The target is a protein tyrosine phosphatase from an unclassified Enterobacter.

Target sequence: MVRSVLVICSGNLCRSPIAERLLRRDCIGLAVDSAGTLEVPAHLADPLAASLCSGSGLTLAGHSPRKLTVEMARQYDLLLAMEPHHISEIVALAPWARGKTLLFGHWSRRRAIPDPWRRGPAFFEHVFGLLEQDAREWALRLNSHE

Starting binder sequence: MAEPVRVSLKAFLQLVAFEDYLADGEDDPDIRARIRSLAASVMRGDGHSDEEHRDLLARVEARVRAAQ

The predicted pose of the binder on its target:
């Protein structure tokens, strides 16, 4: 049984906070959190990420960016990374986690979710759509098991 | 009667993750054989020993550290 998921991107500002909220919405009884591979000085999720979430009936209120630690990597049943280099960074920190780490886009032919940072609203909206699609693919698999 | 092998979602995703690791280009015969052994145990419904899983993780850890 998978009861906990940690979603990982670089800054924990854009992609992973959105994915976290999407998985919480789409998955039944799943504990979902997120983290970044980088320490960032921000205290809130990206404003455009928050705006896109609000347009879809989700909130990023209460999100606080945080850096992935070894202890966090240990605590979750499944780690979901946005890009292949995030998997490399997770494994460098916590090599034993390789056996529970997959791309968020795994079910979409191992699709990397591109970084929308400073790429403009239209690209960010595109990335939001990819996250929605891949969150639904995960929900189909996580919700179908007992 | 032959009942389908029951695989927990967690064990299945661990197998998917290790197959993904092989697809990334791991070519060490010992690591490949250990992943196949894990997969065979899961498919038989025997589970896998904690020692085998721990040993596989330790060997993967060593490869990752050596690549740094």
């Amino acid at each position: 049984m998978v009861r906990s998921v940690l979603v990982i991107c670089s800054g924990n500002l854009c992609r992973s906070p959105i994915a976290e909220r999407l998985l919480r919405r789409d998955c039944i009884g799943l504990a979902v959190d997120s983290a970044g591979t980088l320490e960032v000085p921000a205290h809130l999720a990206d404003p455009l990420a928050a705006s896109l979430c609000s347009g879809s009936g989700l909130t990023l209120a209460g999100h606080s960016p945080r850096k992935l630690t070894v202890e966090m990597a240990r605590q979750y049943d499944l780690l979901l990374a946005m890009e292949p280099h995030h998997i490399s960074e997770i494994v460098a920190l916590a090599p034993w986690a390789r056996g529970k780490t997959l791309l968020f886009g795994h079910w979409s032919r191992r699709r990397a979710i591109p970084d929308p940072w400073r790429r403009g609203p239209a690209f960010f909206e595109h990335v939001f759509g990819l996250l929605e699609q891949d969150a639904r693919e995960w929900a189909l698999r996580l919700n179908s098991h007992e | 009667m032959a009942e389908p092998v029951r695989v927990s979602l967690k064990a299945f995703l661990q197998l998917v993750a290790f197959e993904d690791y092989l697809a990334d280009g791991e070519d060490d015969p010992d690591i490949r054989a250990r992943i196949r052994s894990l997969a065979a145990s899961v498919m038989r419904g025997d589970g896998h020993s904690d020692e085998e899983h721990r040993d596989l993780l330790a060997r993967v850890e060593a490869r990752v550290r050596a690549a740094q």

All structures and binding outcomes here are computational predictions, and none has been measured.

The first candidate is L13->Q/F18->M/A23->S. In the binder's first helix, L13 rests against the target's L78, W107 and W138, F18 lies on its G99, and A23 grazes its R110. When these mutations are introduced, the predicted complex is much weaker, with no reliable pose. Polar glutamine probably suits that hydrophobic patch poorly, though the other mutations may contribute.

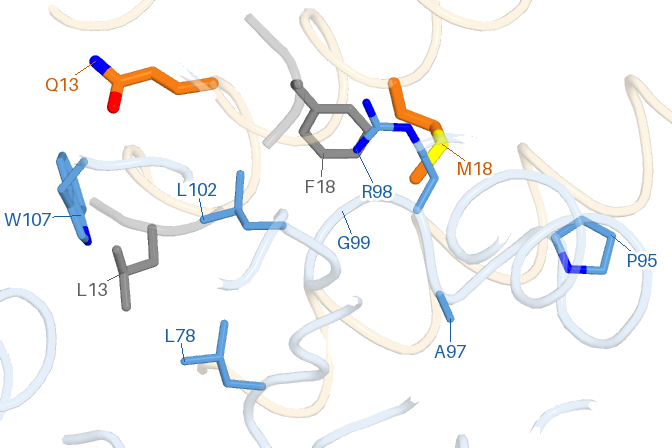
L13->Q/F18->M overlaid on the earlier pose near target L78, G99 and W107, with old side chains gray, new ones orange and target residues blue. In every panel, a dashed line is a polar contact in that particular model; some don't hold up in repeat predictions, and the text doesn't count them.

Next comes F18->Y/D20->S. Binder F18 touches target G99, while D20, also in helix 1, forms salt bridges with the target's R98 and R110 and contacts its L102. The predicted effect on binding, judged against the incumbent, is a large reduction. No dependable pose emerges. Serine may be too small to engage the arginines well, but its effect cannot be separated from the tyrosine's.

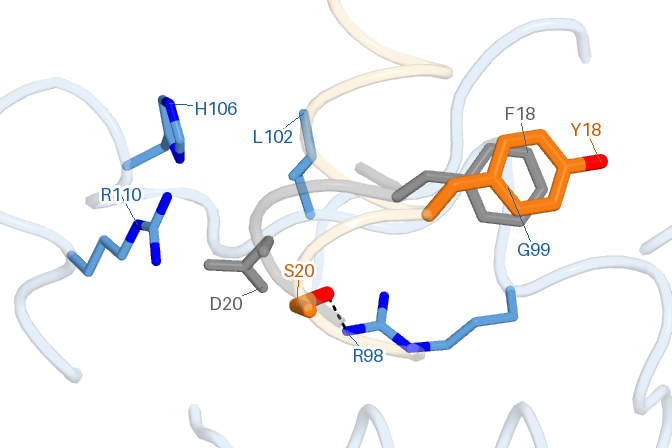
D20->S/F18->Y with target R98, G99, L102 and R110.

A23->Y enlarges a helix 1 residue that only brushes the target's R110. Predicted binding after this mutation is reduced, and the binder's placement becomes uncertain. There may be too little room for a ring at this edge of the interface.

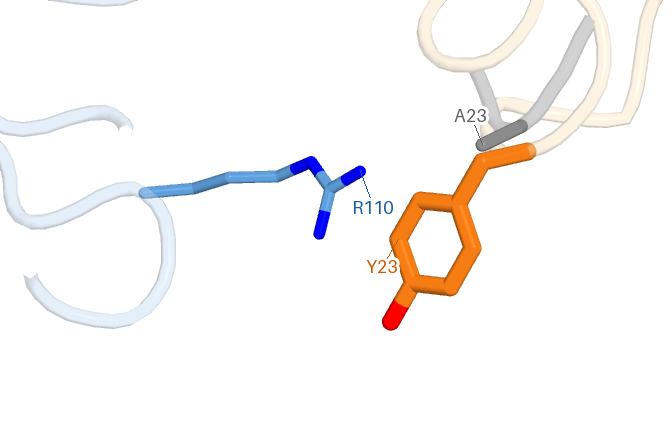
A23->Y beside target R110.

In L9->Q/A17->L/E26->G, binder L9 starts out against the target's V2, L142 and H145. A17, further along helix 1, lies on target G99 and L102 and makes a backbone hydrogen bond to R98, while loop residue E26 has no steady partner. This variant is predicted to bind far worse and finds no convincing pose. Glutamine could weaken a hydrophobic contact, or leucine could crowd the close fit around alanine.

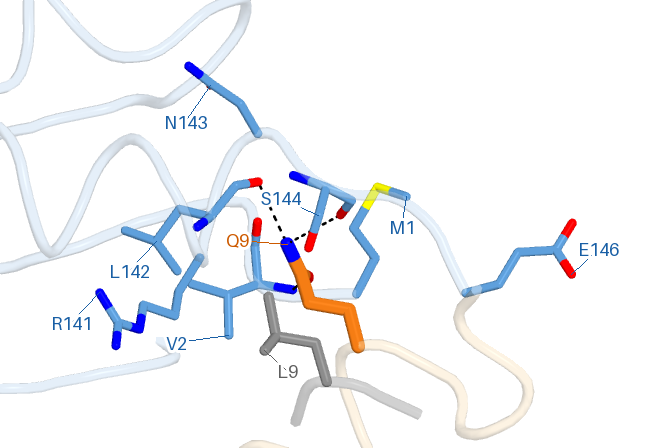
L9->Q near target V2, R141 and L142.

E61->D shortens a side chain in the binder's third helix that leans on the target's P95. With this mutation, the binder is expected to bind less tightly, and its pose is unresolved. The charge is unchanged, so shorter reach or aspartate's poorer fit in helices may be responsible.

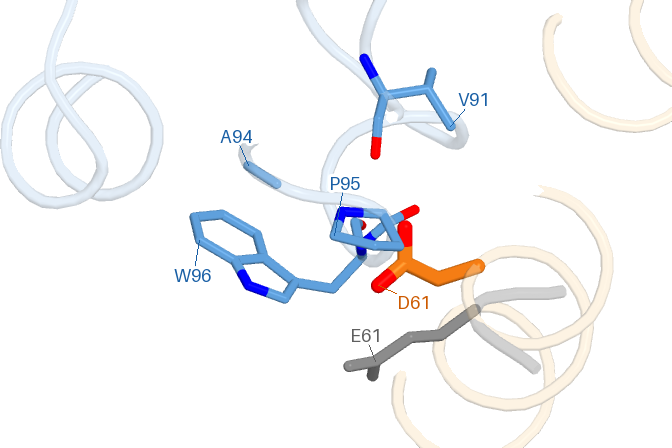
E61->D overlaid on the earlier pose near target V91, P95 and W96.

D20->W/V60->I/Q68->M replaces the binder aspartate that pairs with target R98 and R110, along with two marginal residues: V60 in helix 3, near target R98, and terminal Q68, near target A92. The binder's predicted affinity falls steeply, leaving no trustworthy pose. Bulky tryptophan beside the arginines is the likeliest cause, although it is not tested alone.

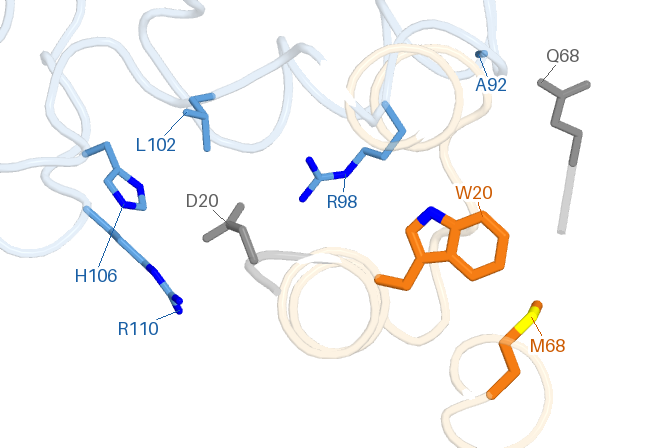
D20->W/Q68->M overlaid on the earlier pose with target A92, R98 and R110.

Q14->S/D24->P alters helix 1, where Q14 skims the target's G99 and D24 forms a salt bridge with its R98. With both introduced, the modelled complex is much weaker and has no settled arrangement. Proline removes the charge and lacks the backbone NH that a helix uses, so it may disturb this end of the binding helix.

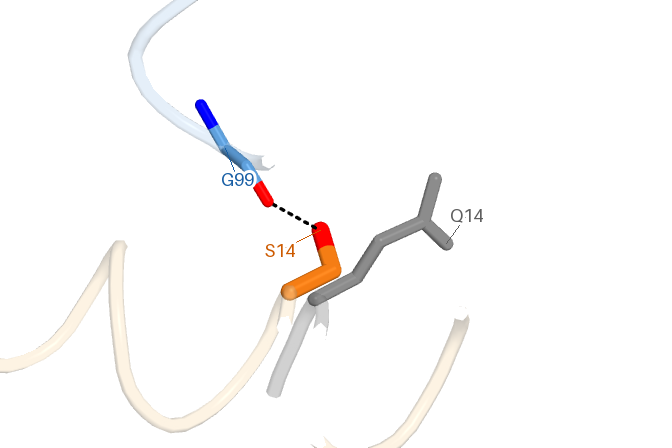
Q14->S beside target G99.

S8->I/Q68->R changes two binder loop residues that make only glancing contact, with the target's M1 and A92 respectively. The computed effect on binding is a large reduction, again without a reliable pose. Such faint contacts do not explain the result.

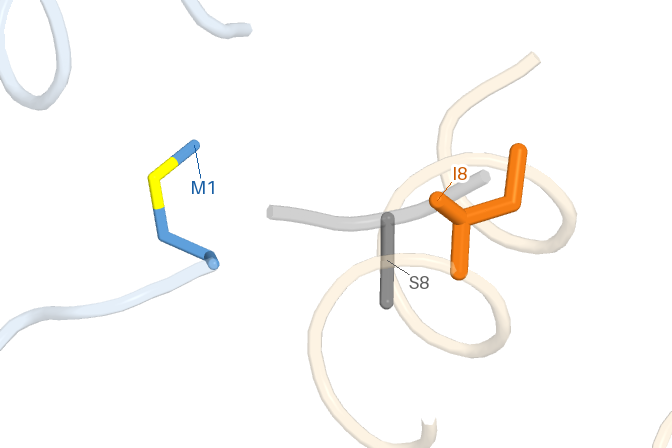
S8->I overlaid on the earlier pose beside target M1.

Q14->H/D20->T replaces the binder glutamine that skims target G99 and the aspartate that bridges target R98 and R110. Predicted binding is greatly improved, and this candidate becomes the incumbent. H14 hydrogen-bonds to the target's G99 backbone and rests on its K100, while T20 hydrogen-bonds to its R98 and lies against its R110.

Elsewhere, binder D24 gains a salt bridge with target R110, and R34 and I35 in helix 2 reach target W96 and R98, while F18 leaves target G99. The gain may reflect a broader reseating of the binder, and neither mutation can take sole credit.

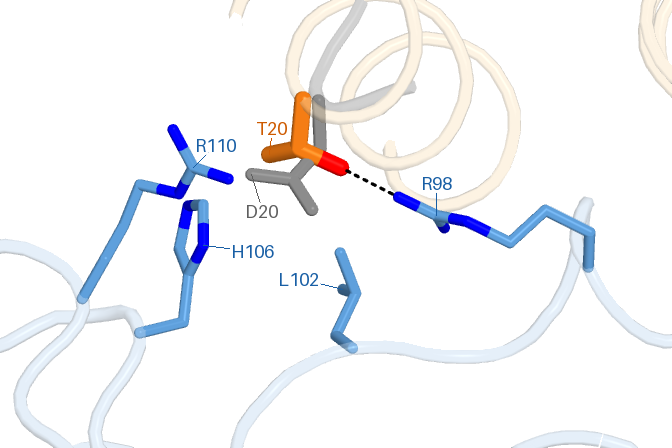
D20->T among target R98, L102, H106 and R110.

F12->Y adds a hydroxyl to a helix 1 ring that sits against the target's W107. This variant is predicted to bind better, so Y12 is carried forward with H14 and T20. The tyrosine makes only faint contact with that tryptophan, and the contacts do not account for the improvement.

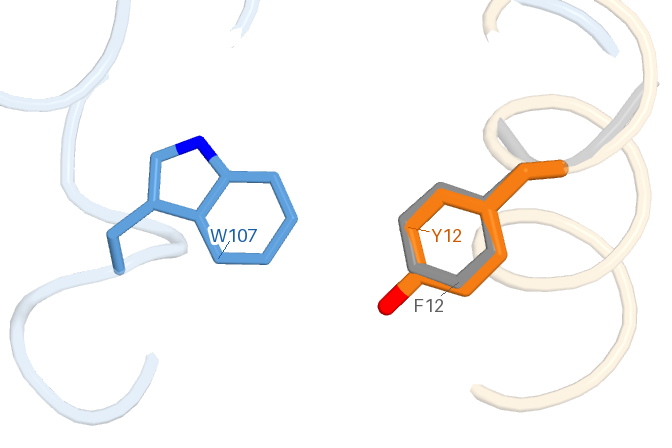
F12->Y beside target W107.

Next is L9->Y/I31->M. In the incumbent, L9 contacts the target's V2, L142 and E146, and I31 in helix 2 contacts its V91 and R98. With these mutations, the binder is expected to bind about as tightly, and the incumbent stays. Y9 lies on target R141, L142 and H145, and M31 on target P95 and R98. Binder T20 loses its hydrogen bond to target R98, and R34 leaves target W96. Gains and losses may roughly cancel.

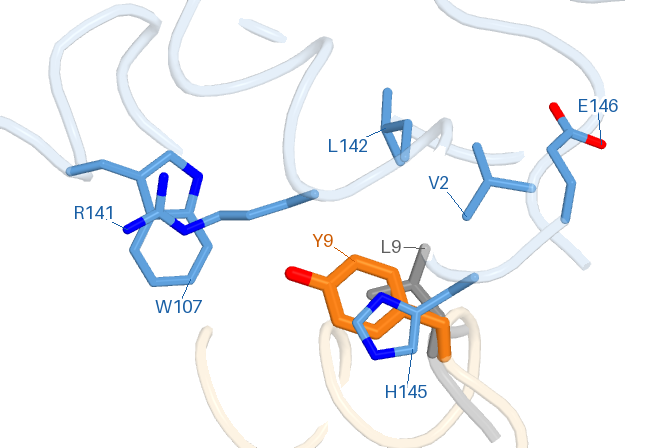
L9->Y with target V2, R141, L142, H145 and E146.

F18->Y/D30->E/I31->Q changes two binder residues with no steady target contact in the incumbent, F18 and D30, plus the isoleucine against target V91 and R98. Predicted affinity rises, and all three mutations are kept. Y18 and E30 still have no steady partner, whereas Q31 stays against target R98 and hydrogen-bonds to the backbone of target P95. An amide suits an exposed backbone group, making this bond a plausible but unisolated cause. Y18's presence here also points suspicion toward S20 in the earlier F18->Y/D20->S candidate.

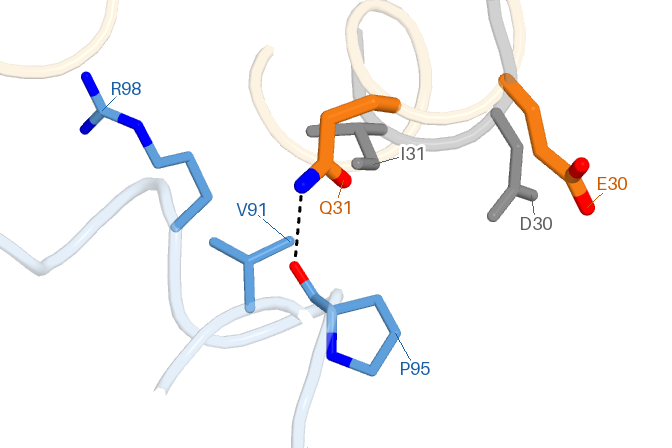
I31->Q/D30->E near target V91, P95 and R98.

H14->L/T20->D replaces the binder residues that hydrogen-bond to the target's G99 backbone and R98. When these mutations are introduced, the predicted complex is about as tight, and neither is adopted. L14 keeps the contact with target K100 but cannot make the hydrogen bond. D20 forms salt bridges with both target arginines, R98 and R110, and touches L102 and H106.

Binder D24 also regains target R98 and V16 reaches target W107, while L13 loses target L78. The added charge pairs may offset the losses, suggesting that neither H14 nor T20 is indispensable.

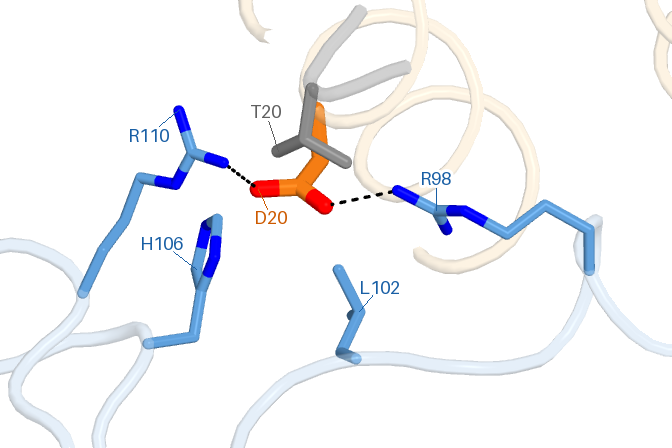
T20->D among target R98, L102, H106 and R110.

In K10->E/Q31->I, the outgoing helix 1 lysine forms a salt bridge with the target's D77 and touches its M1 and V2. The outgoing glutamine bonds to the target's P95 backbone. The predicted effect, judged against the incumbent, is a reduction. E10 hydrogen-bonds to the target's M1 backbone but puts negative charge near its D77. I31 touches target P95 and R98 without the hydrogen bond, and binder R34 loses target P95. Repulsion and the missing bond probably both contribute.

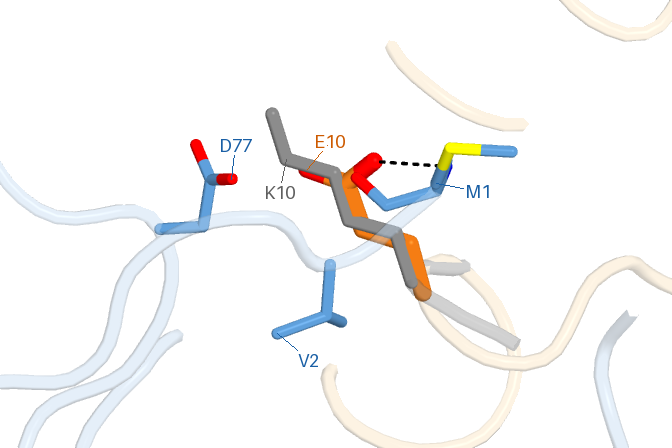
K10->E with target M1, V2 and D77.

T20->N/I35->D changes the binder threonine that engages target R98 and R110, and a helix 2 isoleucine lying on target R98 and G99. Predicted binding is sharply reduced, with no dependable pose. Placing aspartate's charge in a nonpolar contact may be costly even near an arginine, and asparagine may also fit position 20 poorly.

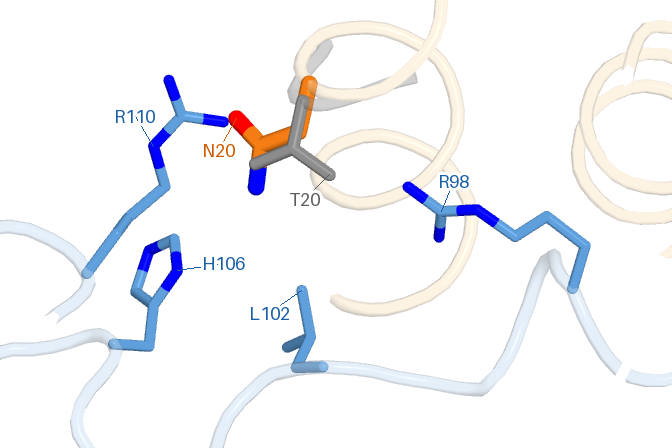
T20->N overlaid on the earlier pose near target R98 and R110.

S8->R/L13->W/H14->K alters a binder loop serine that brushes target M1 and E146, the leucine against target L78, W107 and W138, and the histidine contacting target G99 and K100. This variant is predicted to bind far worse, and its placement is unresolved. Tryptophan may overfill the leucine's site, and lysine may be repelled by target K100, but the effects cannot be separated.

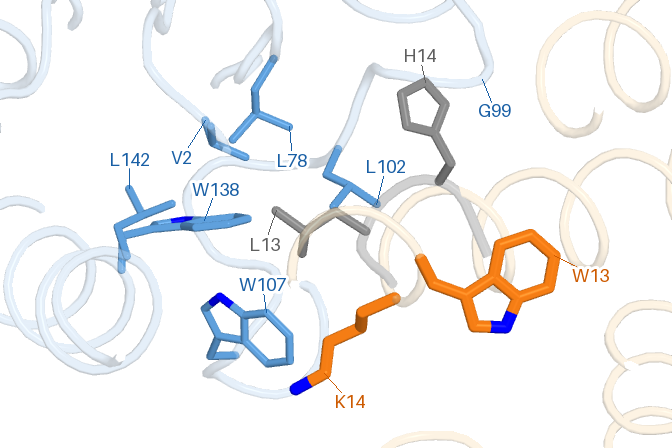
L13->W/H14->K overlaid on the earlier pose with target L78, G99, W107 and W138.

The best design overall carries F12->Y/Q14->H/F18->Y/D20->T/D30->E/I31->Q. It is predicted to bind far better than the starting binder, with a confidently modelled interface.

Final binder sequence: MAEPVRVSLKAYLHLVAYETYLADGEDDPEQRARIRSLAASVMRGDGHSDEEHRDLLARVEARVRAAQ

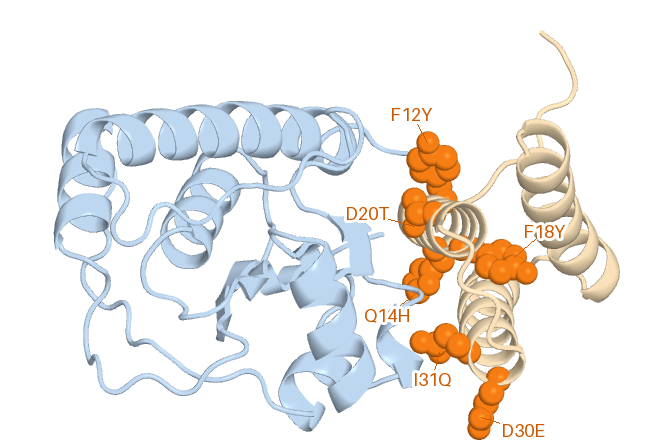
The whole final complex, with the target pale blue, the binder pale orange and side chains that differ from the start as orange spheres.

For this target, the predictions favor a first helix with well-sized hydrophobic residues: leucine at 13 against target L78, W107 and W138, leucine or possibly tyrosine at 9 against target L142, and compact V16 and A17 against target L102. They favor lysine at 10 opposite target D77, threonine or aspartate at 20 facing target R98 and R110, and aspartate at 24 near the same arginines. Histidine at 14 reaches the target's G99 backbone, though leucine is tolerated alongside D20. Tyrosine is preferred at 12 for reasons the contacts leave unclear.

In the binder's second helix, the predictions favor glutamine at 31 bonding to the target's P95 backbone, with R34, I35 and L38 covering the target's stretch from P95 to K100. They disfavor tyrosine at 23 and aspartate at 61, each tested alone. On weaker evidence from combined mutations, they also argue against glutamine at 9 or 13, tryptophan at 13 or 20, serine or asparagine at 20, leucine at 17, proline at 24, and negative charge at 10 or 35.